Interviewer: The target is a bacterial BglG family transcriptional antiterminator: MVKNKTGVSLPEDEAGFIALHIVNAELNEEMPNIINITKVMQEILSIVKYHFKIEFSEESLHYYRFVTHLKFFAQRLFNGTHMESQDDFLLDTVKEKYHRTYECTKKIQTYIEREYEHKLTSDELLYLTIHIERVVKQA

The starting design is an antibody Fv: VH: QVQLQESGPGLVKPSETLSLTCTVSGFSVTEYFLHWVRQAPGKGLEWLGVISTSGKTRYNTPFTSRLTISVDTSKNQFSLKLSSVTAADTAVYYCARVFLTYFSHWGQGTLVTVSS VL: EIVLTQSPDFQSVTPKEKVTITCRASQSVGTYLHWYQQKPDQSPKLLIKHVSTLVSGIPSRFSGSGSGTDFTLTINSLEAEDAATYYCQQHLNYPRTFGQGTKLEIK

How does it sit?

Designer: Every structure and binding outcome here is a computed prediction, not a measurement. With each chain numbered sequentially, the interface centres on target Glu117. It forms a salt bridge with light-chain Arg96 and hydrogen bonds with heavy-chain His35 and light-chain His91 and Tyr94. Nearby, CDR-H3 lies against target Leu77, Phe78, Tyr116 and His118.

Interviewer: Light-chain R96L replaces that salt-bridging arginine. What is the expected affinity change?

Designer: A large decrease. No reliable binding pose emerges, probably because leucine cannot balance the charge on target Glu117.

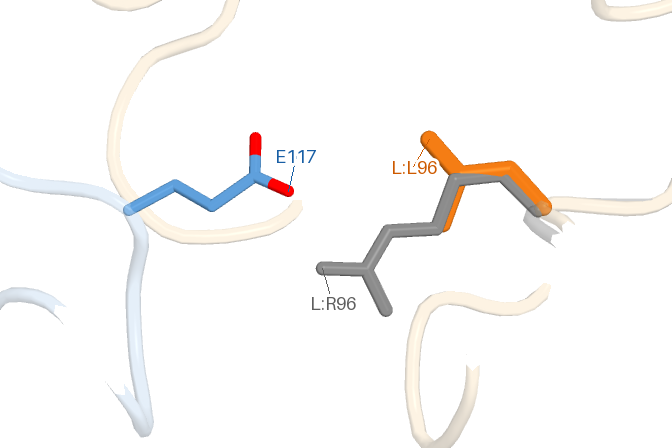
Light-chain R96L overlaid on the earlier pose near target Glu117, with the old side chain gray, the new one orange and target residues blue. Here and below, any dashes link polar atoms that lie close in one sampled model; the description keeps to bonds found in a majority of the models.

Interviewer: Heavy-chain Phe99 rests against target Gly80, His82 and His118. How would you categorise F99V?

Designer: As affinity-enhancing in the prediction, so this becomes the working design. Valine only grazes target Tyr116 and His118. The reduced contact does not explain the gain, though a smaller residue may let the loop settle better.

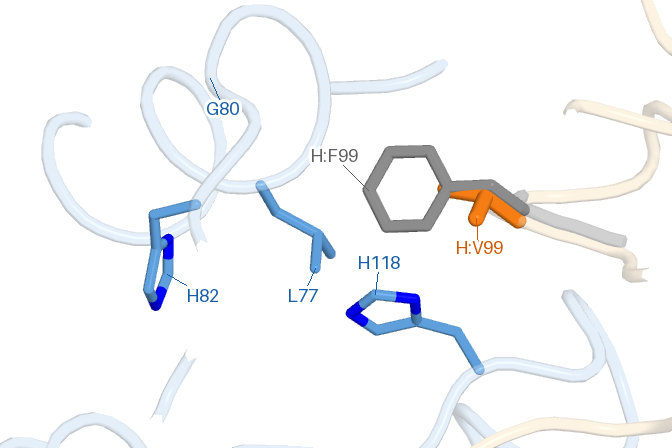
Heavy-chain F99V with target Leu77, Gly80, His82 and His118.

Interviewer: Heavy-chain Thr101 touches target Tyr116, and their backbones share a hydrogen bond. Does T101Y weaken binding?

Designer: Yes, predicted binding is far weaker. The complex becomes uncertain, perhaps because a ring cannot fit where the backbones approach so closely.

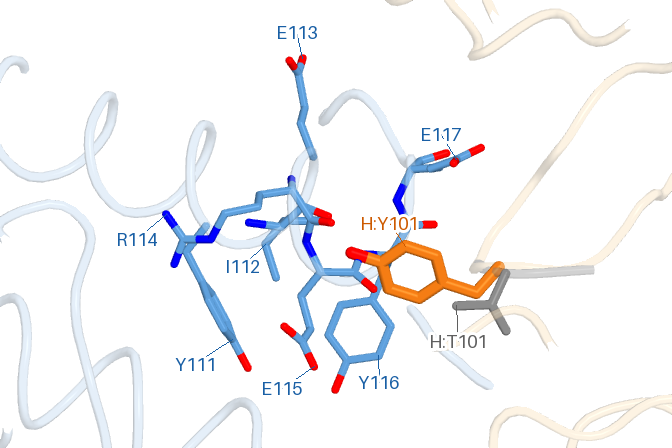
Heavy-chain T101Y overlaid on the earlier pose, with target Tyr111 through Glu117.

Interviewer: Light-chain Lys49, in the framework, just brushes target Phe78. How does K49I rank against the working design?

Designer: Far below it in predicted binding, with no dependable pose. So faint a contact does not account for that; the lysine may support the neighbouring loops.

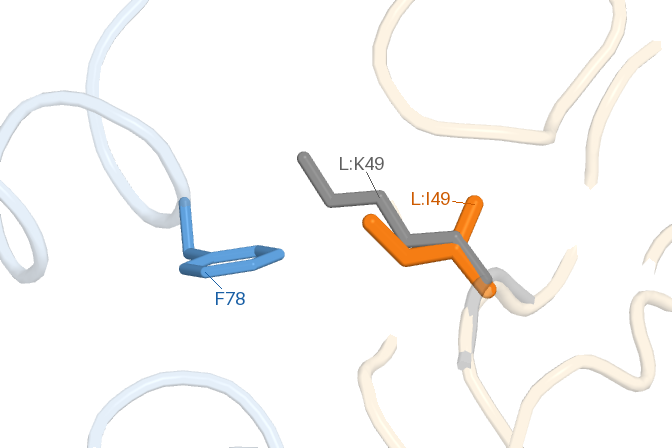
Light-chain K49I overlaid on the earlier pose, with target Phe78.

Interviewer: Heavy-chain Thr53 hydrogen-bonds to target Glu113 and lies against target Lys119. What affinity change is expected from T53R?

Designer: A large drop, and the binder's placement is uncertain. Arginine may be too long to keep that bond, and its charge could repel the target lysine.

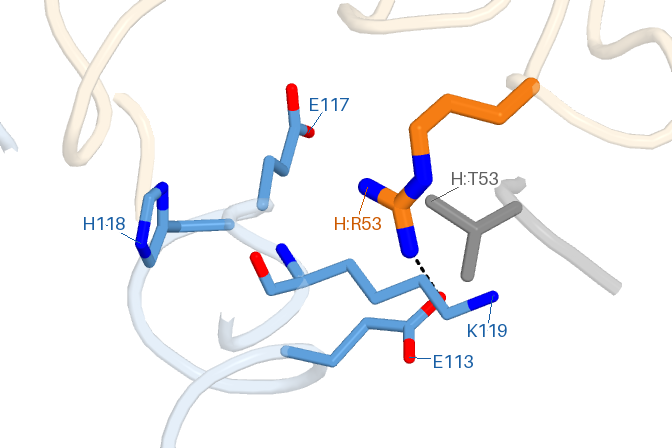
Heavy-chain T53R with target Glu113, Glu117, His118 and Lys119.

Interviewer: Heavy-chain Leu100 nestles among target Leu77, Phe78, Tyr116 and His118, with a backbone hydrogen bond to that tyrosine. Which category fits L100F?

Designer: Strongly affinity-reducing, as modelled. No convincing pose remains, suggesting that this hydrophobic patch cannot accommodate the larger, rigid ring.

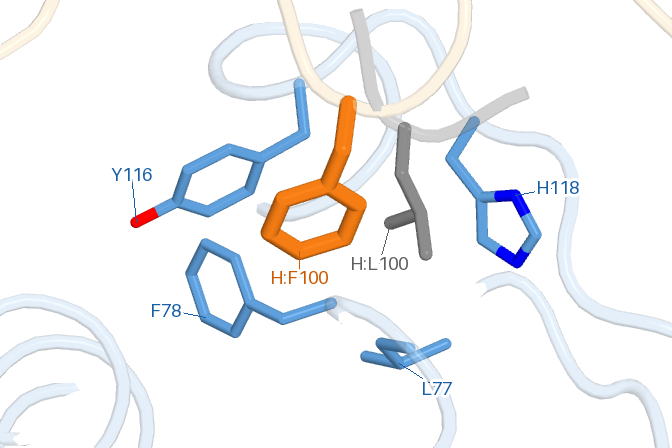
Heavy-chain L100F with target Leu77, Phe78, Tyr116 and His118.

Interviewer: Heavy-chain T53L replaces the threonine beside target Glu113 and Lys119. Is this a weaker binder?

Designer: Yes, much weaker by prediction, without a trustworthy pose. Leucine is uncharged, so added bulk or the missing hydroxyl would better explain both this result and arginine's.

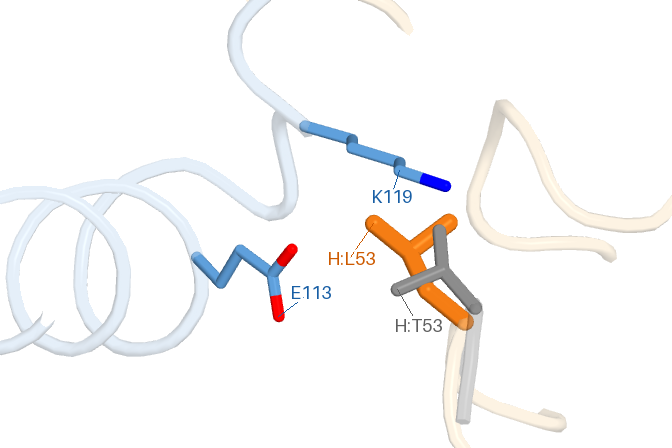
Heavy-chain T53L overlaid on the earlier pose, with target Glu113 and Lys119.

Interviewer: Heavy-chain L100Y changes the leucine against target Leu77 and Phe78. Where does this design rank?

Designer: Far below the working design in computed binding. Its placement is unresolved, and as with phenylalanine, the aromatic shape seems a poor fit.

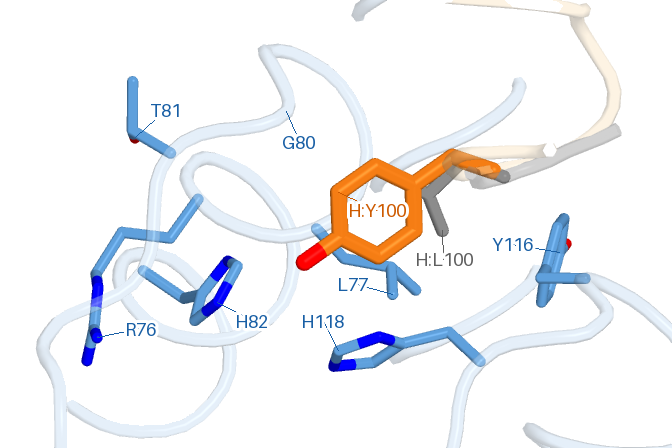
Heavy-chain L100Y with target residues including Leu77, His82, Tyr116 and His118.

Interviewer: Light-chain Tyr32 hydrogen-bonds to target Lys39 and Glu115 and leans on target Glu115 and Tyr116. What should Y32K do to affinity?

Designer: An increase is predicted, and the edit joins heavy-chain F99V in the working design. Lysine still lies against target Glu115 and Tyr116, forming a salt bridge with the glutamate and a hydrogen bond to its backbone. Matching this acidic stretch with a positive charge probably helps.

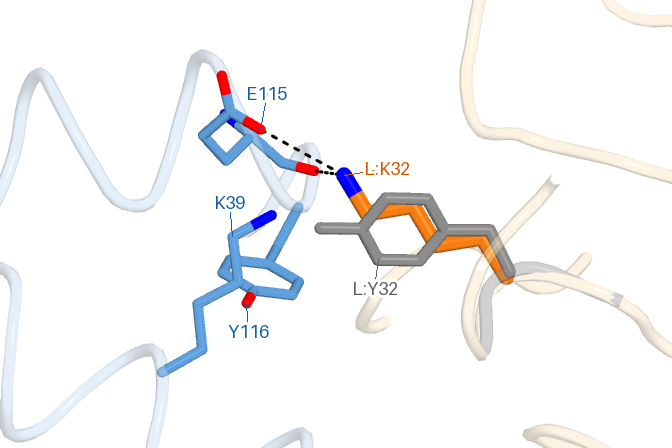
Light-chain Y32K with target Lys39, Glu115 and Tyr116.

Interviewer: Heavy-chain Val99 grazes target His118, and light-chain Val51 touches target Pro32. How do you categorise heavy-chain V99T/light-chain V51W?

Designer: Affinity-enhancing, as computed, and both edits are carried forward. Tryptophan spreads across target Thr6, Met31 and Pro32, while threonine only skims target Tyr116, Glu117 and His118. Some contacts disappear: heavy-chain Leu100 with target Tyr116, light-chain His50 with target Phe78, and the hydrogen bond from light-chain Tyr94 to target Glu117. The broader tryptophan surface may outweigh these losses, but neither edit can be credited alone.

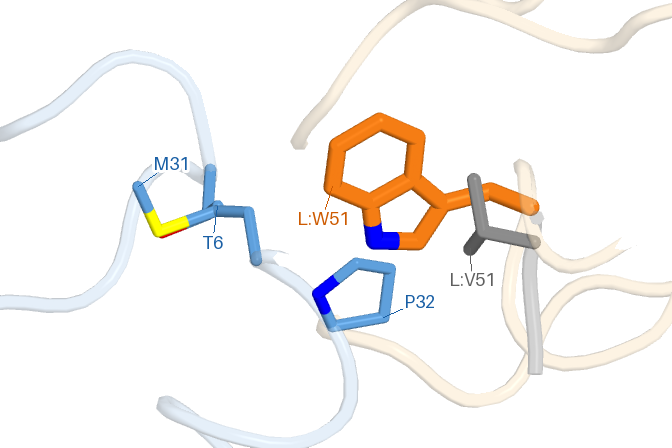
Light-chain V51W with target Thr6, Met31 and Pro32.

Interviewer: Heavy-chain Thr101 still sits against target Tyr116, backbone bonded to backbone. Does T101L make a weaker binder?

Designer: Yes, far weaker in the prediction. Leucine keeps the backbone bond and contacts target Glu115, Tyr116 and Glu117, and light-chain Tyr94 regains its hydrogen bond. However, light-chain Thr31 and Lys32 lose their packing against target Asn36 and Tyr116, respectively. As with tyrosine here, extra bulk may disturb the fit.

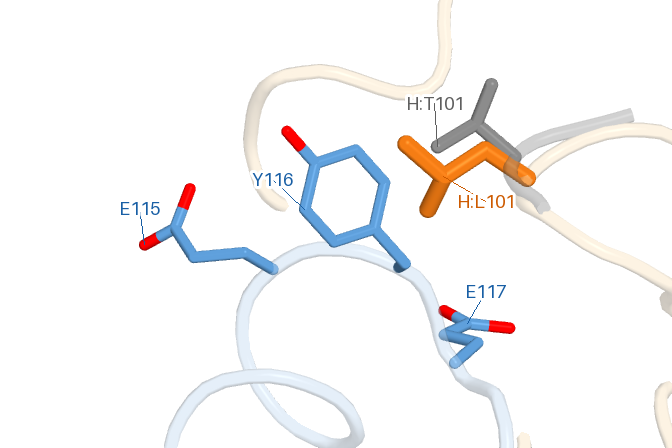
Heavy-chain T101L with target Glu115, Tyr116 and Glu117.

Interviewer: The side chain of heavy-chain Leu100 now contacts target Leu77, Phe78 and His118. How does L100N rank?

Designer: Far below the working design in modelled binding, with no clear pose. Asparagine is near leucine in size, but probably too polar for this patch.

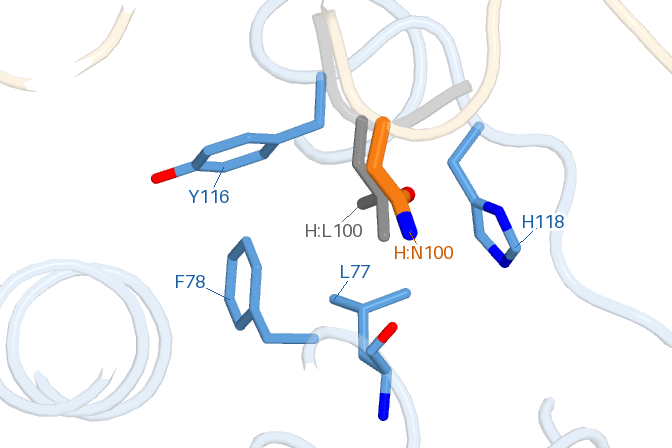
Heavy-chain L100N overlaid on the earlier pose, with target Leu77, Phe78, Tyr116 and His118.

Interviewer: Light-chain Thr31 rests on target Ile35 and Asn36, hydrogen-bonding to the latter. What is the expected affinity change for T31N?

Designer: A decrease. Asparagine bonds to target Asn36 and the backbone of target Pro32, but loses threonine's packing. The added hydrogen bond apparently does not repay that loss.

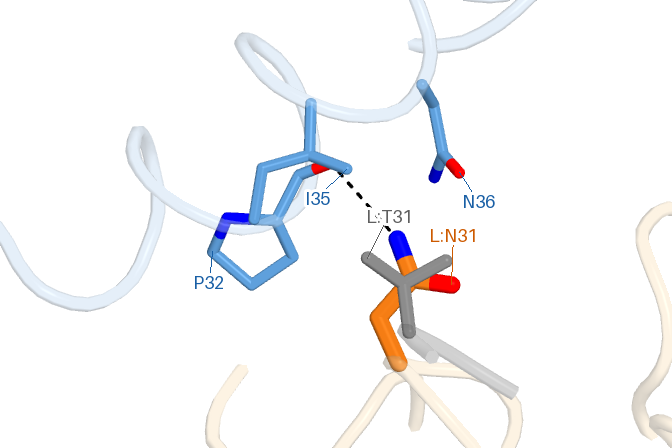
Light-chain T31N with target Pro32, Ile35 and Asn36.

Interviewer: Light-chain T31W/W51I changes that same threonine and the tryptophan covering target Thr6, Met31 and Pro32. Which category is this?

Designer: Affinity-reducing, by prediction. The new tryptophan meets target Pro32 and Ile35 without bonding to target Asn36, and isoleucine makes no consistent contact. Target Tyr116 gains contact with heavy-chain Leu100 but loses it with light-chain Lys32. Either edit, or both, could be responsible.

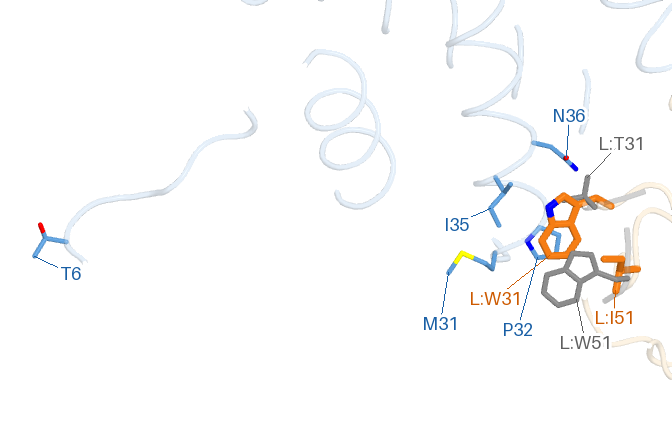
Light-chain T31W/W51I with target Thr6, Met31, Pro32, Ile35 and Asn36.

Interviewer: Heavy-chain T53I/light-chain W51V replaces the threonine bonded to target Glu113 and the tryptophan over target Met31 and Pro32. Is binding weaker?

Designer: Yes, it is predicted to be much weaker, and no reliable complex emerges. Losing the threonine fits the pattern at that position, though removing the tryptophan may contribute too.

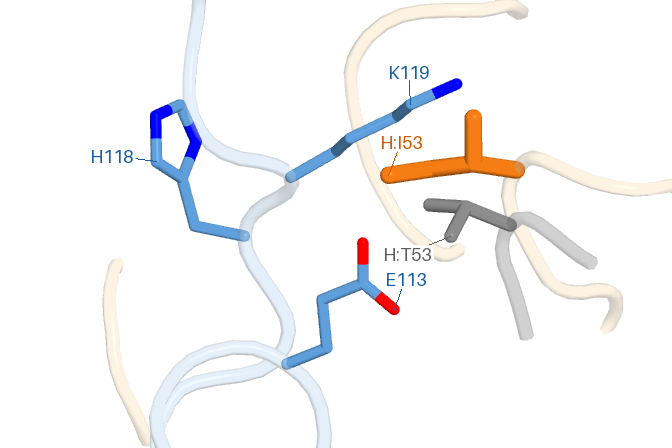
Heavy-chain T53I with target Glu113, His118 and Lys119.

Interviewer: Heavy-chain L100I changes the leucine that touches target Leu77, Phe78 and His118 and bonds to the backbone of target Tyr116. Where does it rank?

Designer: About level in predicted binding, so the working design keeps leucine. Isoleucine lies against all of those residues, although the backbone bond is not seen. Similar size and aliphatic character probably preserve the fit.

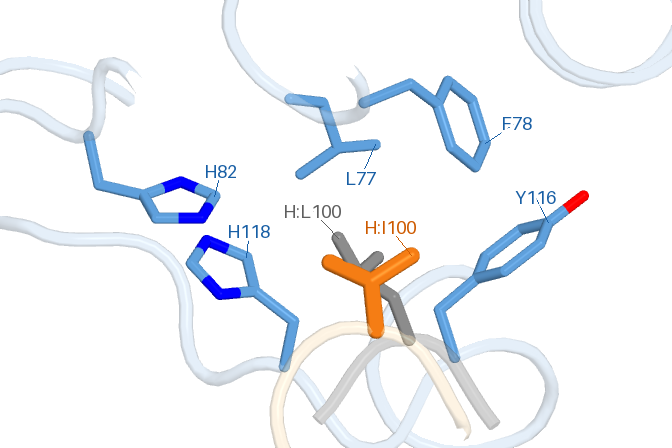
Heavy-chain L100I with target Leu77, Phe78, His82, Tyr116 and His118.

Interviewer: Which design is best overall?

Designer: The one with heavy-chain F99T and light-chain Y32K/V51W relative to the start. Its predicted binding is far better than the starting design's, and its interface is modelled with confidence. Its sequence is: VH: QVQLQESGPGLVKPSETLSLTCTVSGFSVTEYFLHWVRQAPGKGLEWLGVISTSGKTRYNTPFTSRLTISVDTSKNQFSLKLSSVTAADTAVYYCARVTLTYFSHWGQGTLVTVSS VL: EIVLTQSPDFQSVTPKEKVTITCRASQSVGTKLHWYQQKPDQSPKLLIKHWSTLVSGIPSRFSGSGSGTDFTLTINSLEAEDAATYYCQQHLNYPRTFGQGTKLEIK

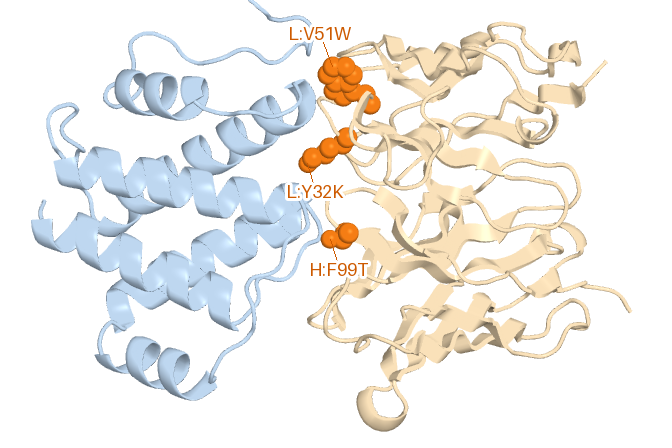
The whole final complex, with the target pale blue, the binder pale orange and side chains that differ from the start as orange spheres.

Interviewer: What does this target want from a binder?

Designer: The predictions favor positive partners for its glutamates: light-chain Lys32 for target Glu115, and light-chain Arg96 for target Glu117, supported by heavy-chain His35 and light-chain His91. Against target Leu77 and Phe78, they favor leucine or isoleucine at heavy-chain position 100. Small, hydroxyl-bearing threonine is preferred at heavy-chain positions 53 and 101 and light-chain position 31. A small residue at heavy-chain position 99 does well, including alongside light-chain Trp51 over target Met31 and Pro32.

They argue against aromatic or polar residues at heavy-chain position 100, extra bulk at heavy-chain positions 53 and 101, and aliphatic replacements for light-chain Arg96 or Lys49, even though that lysine scarcely meets the target.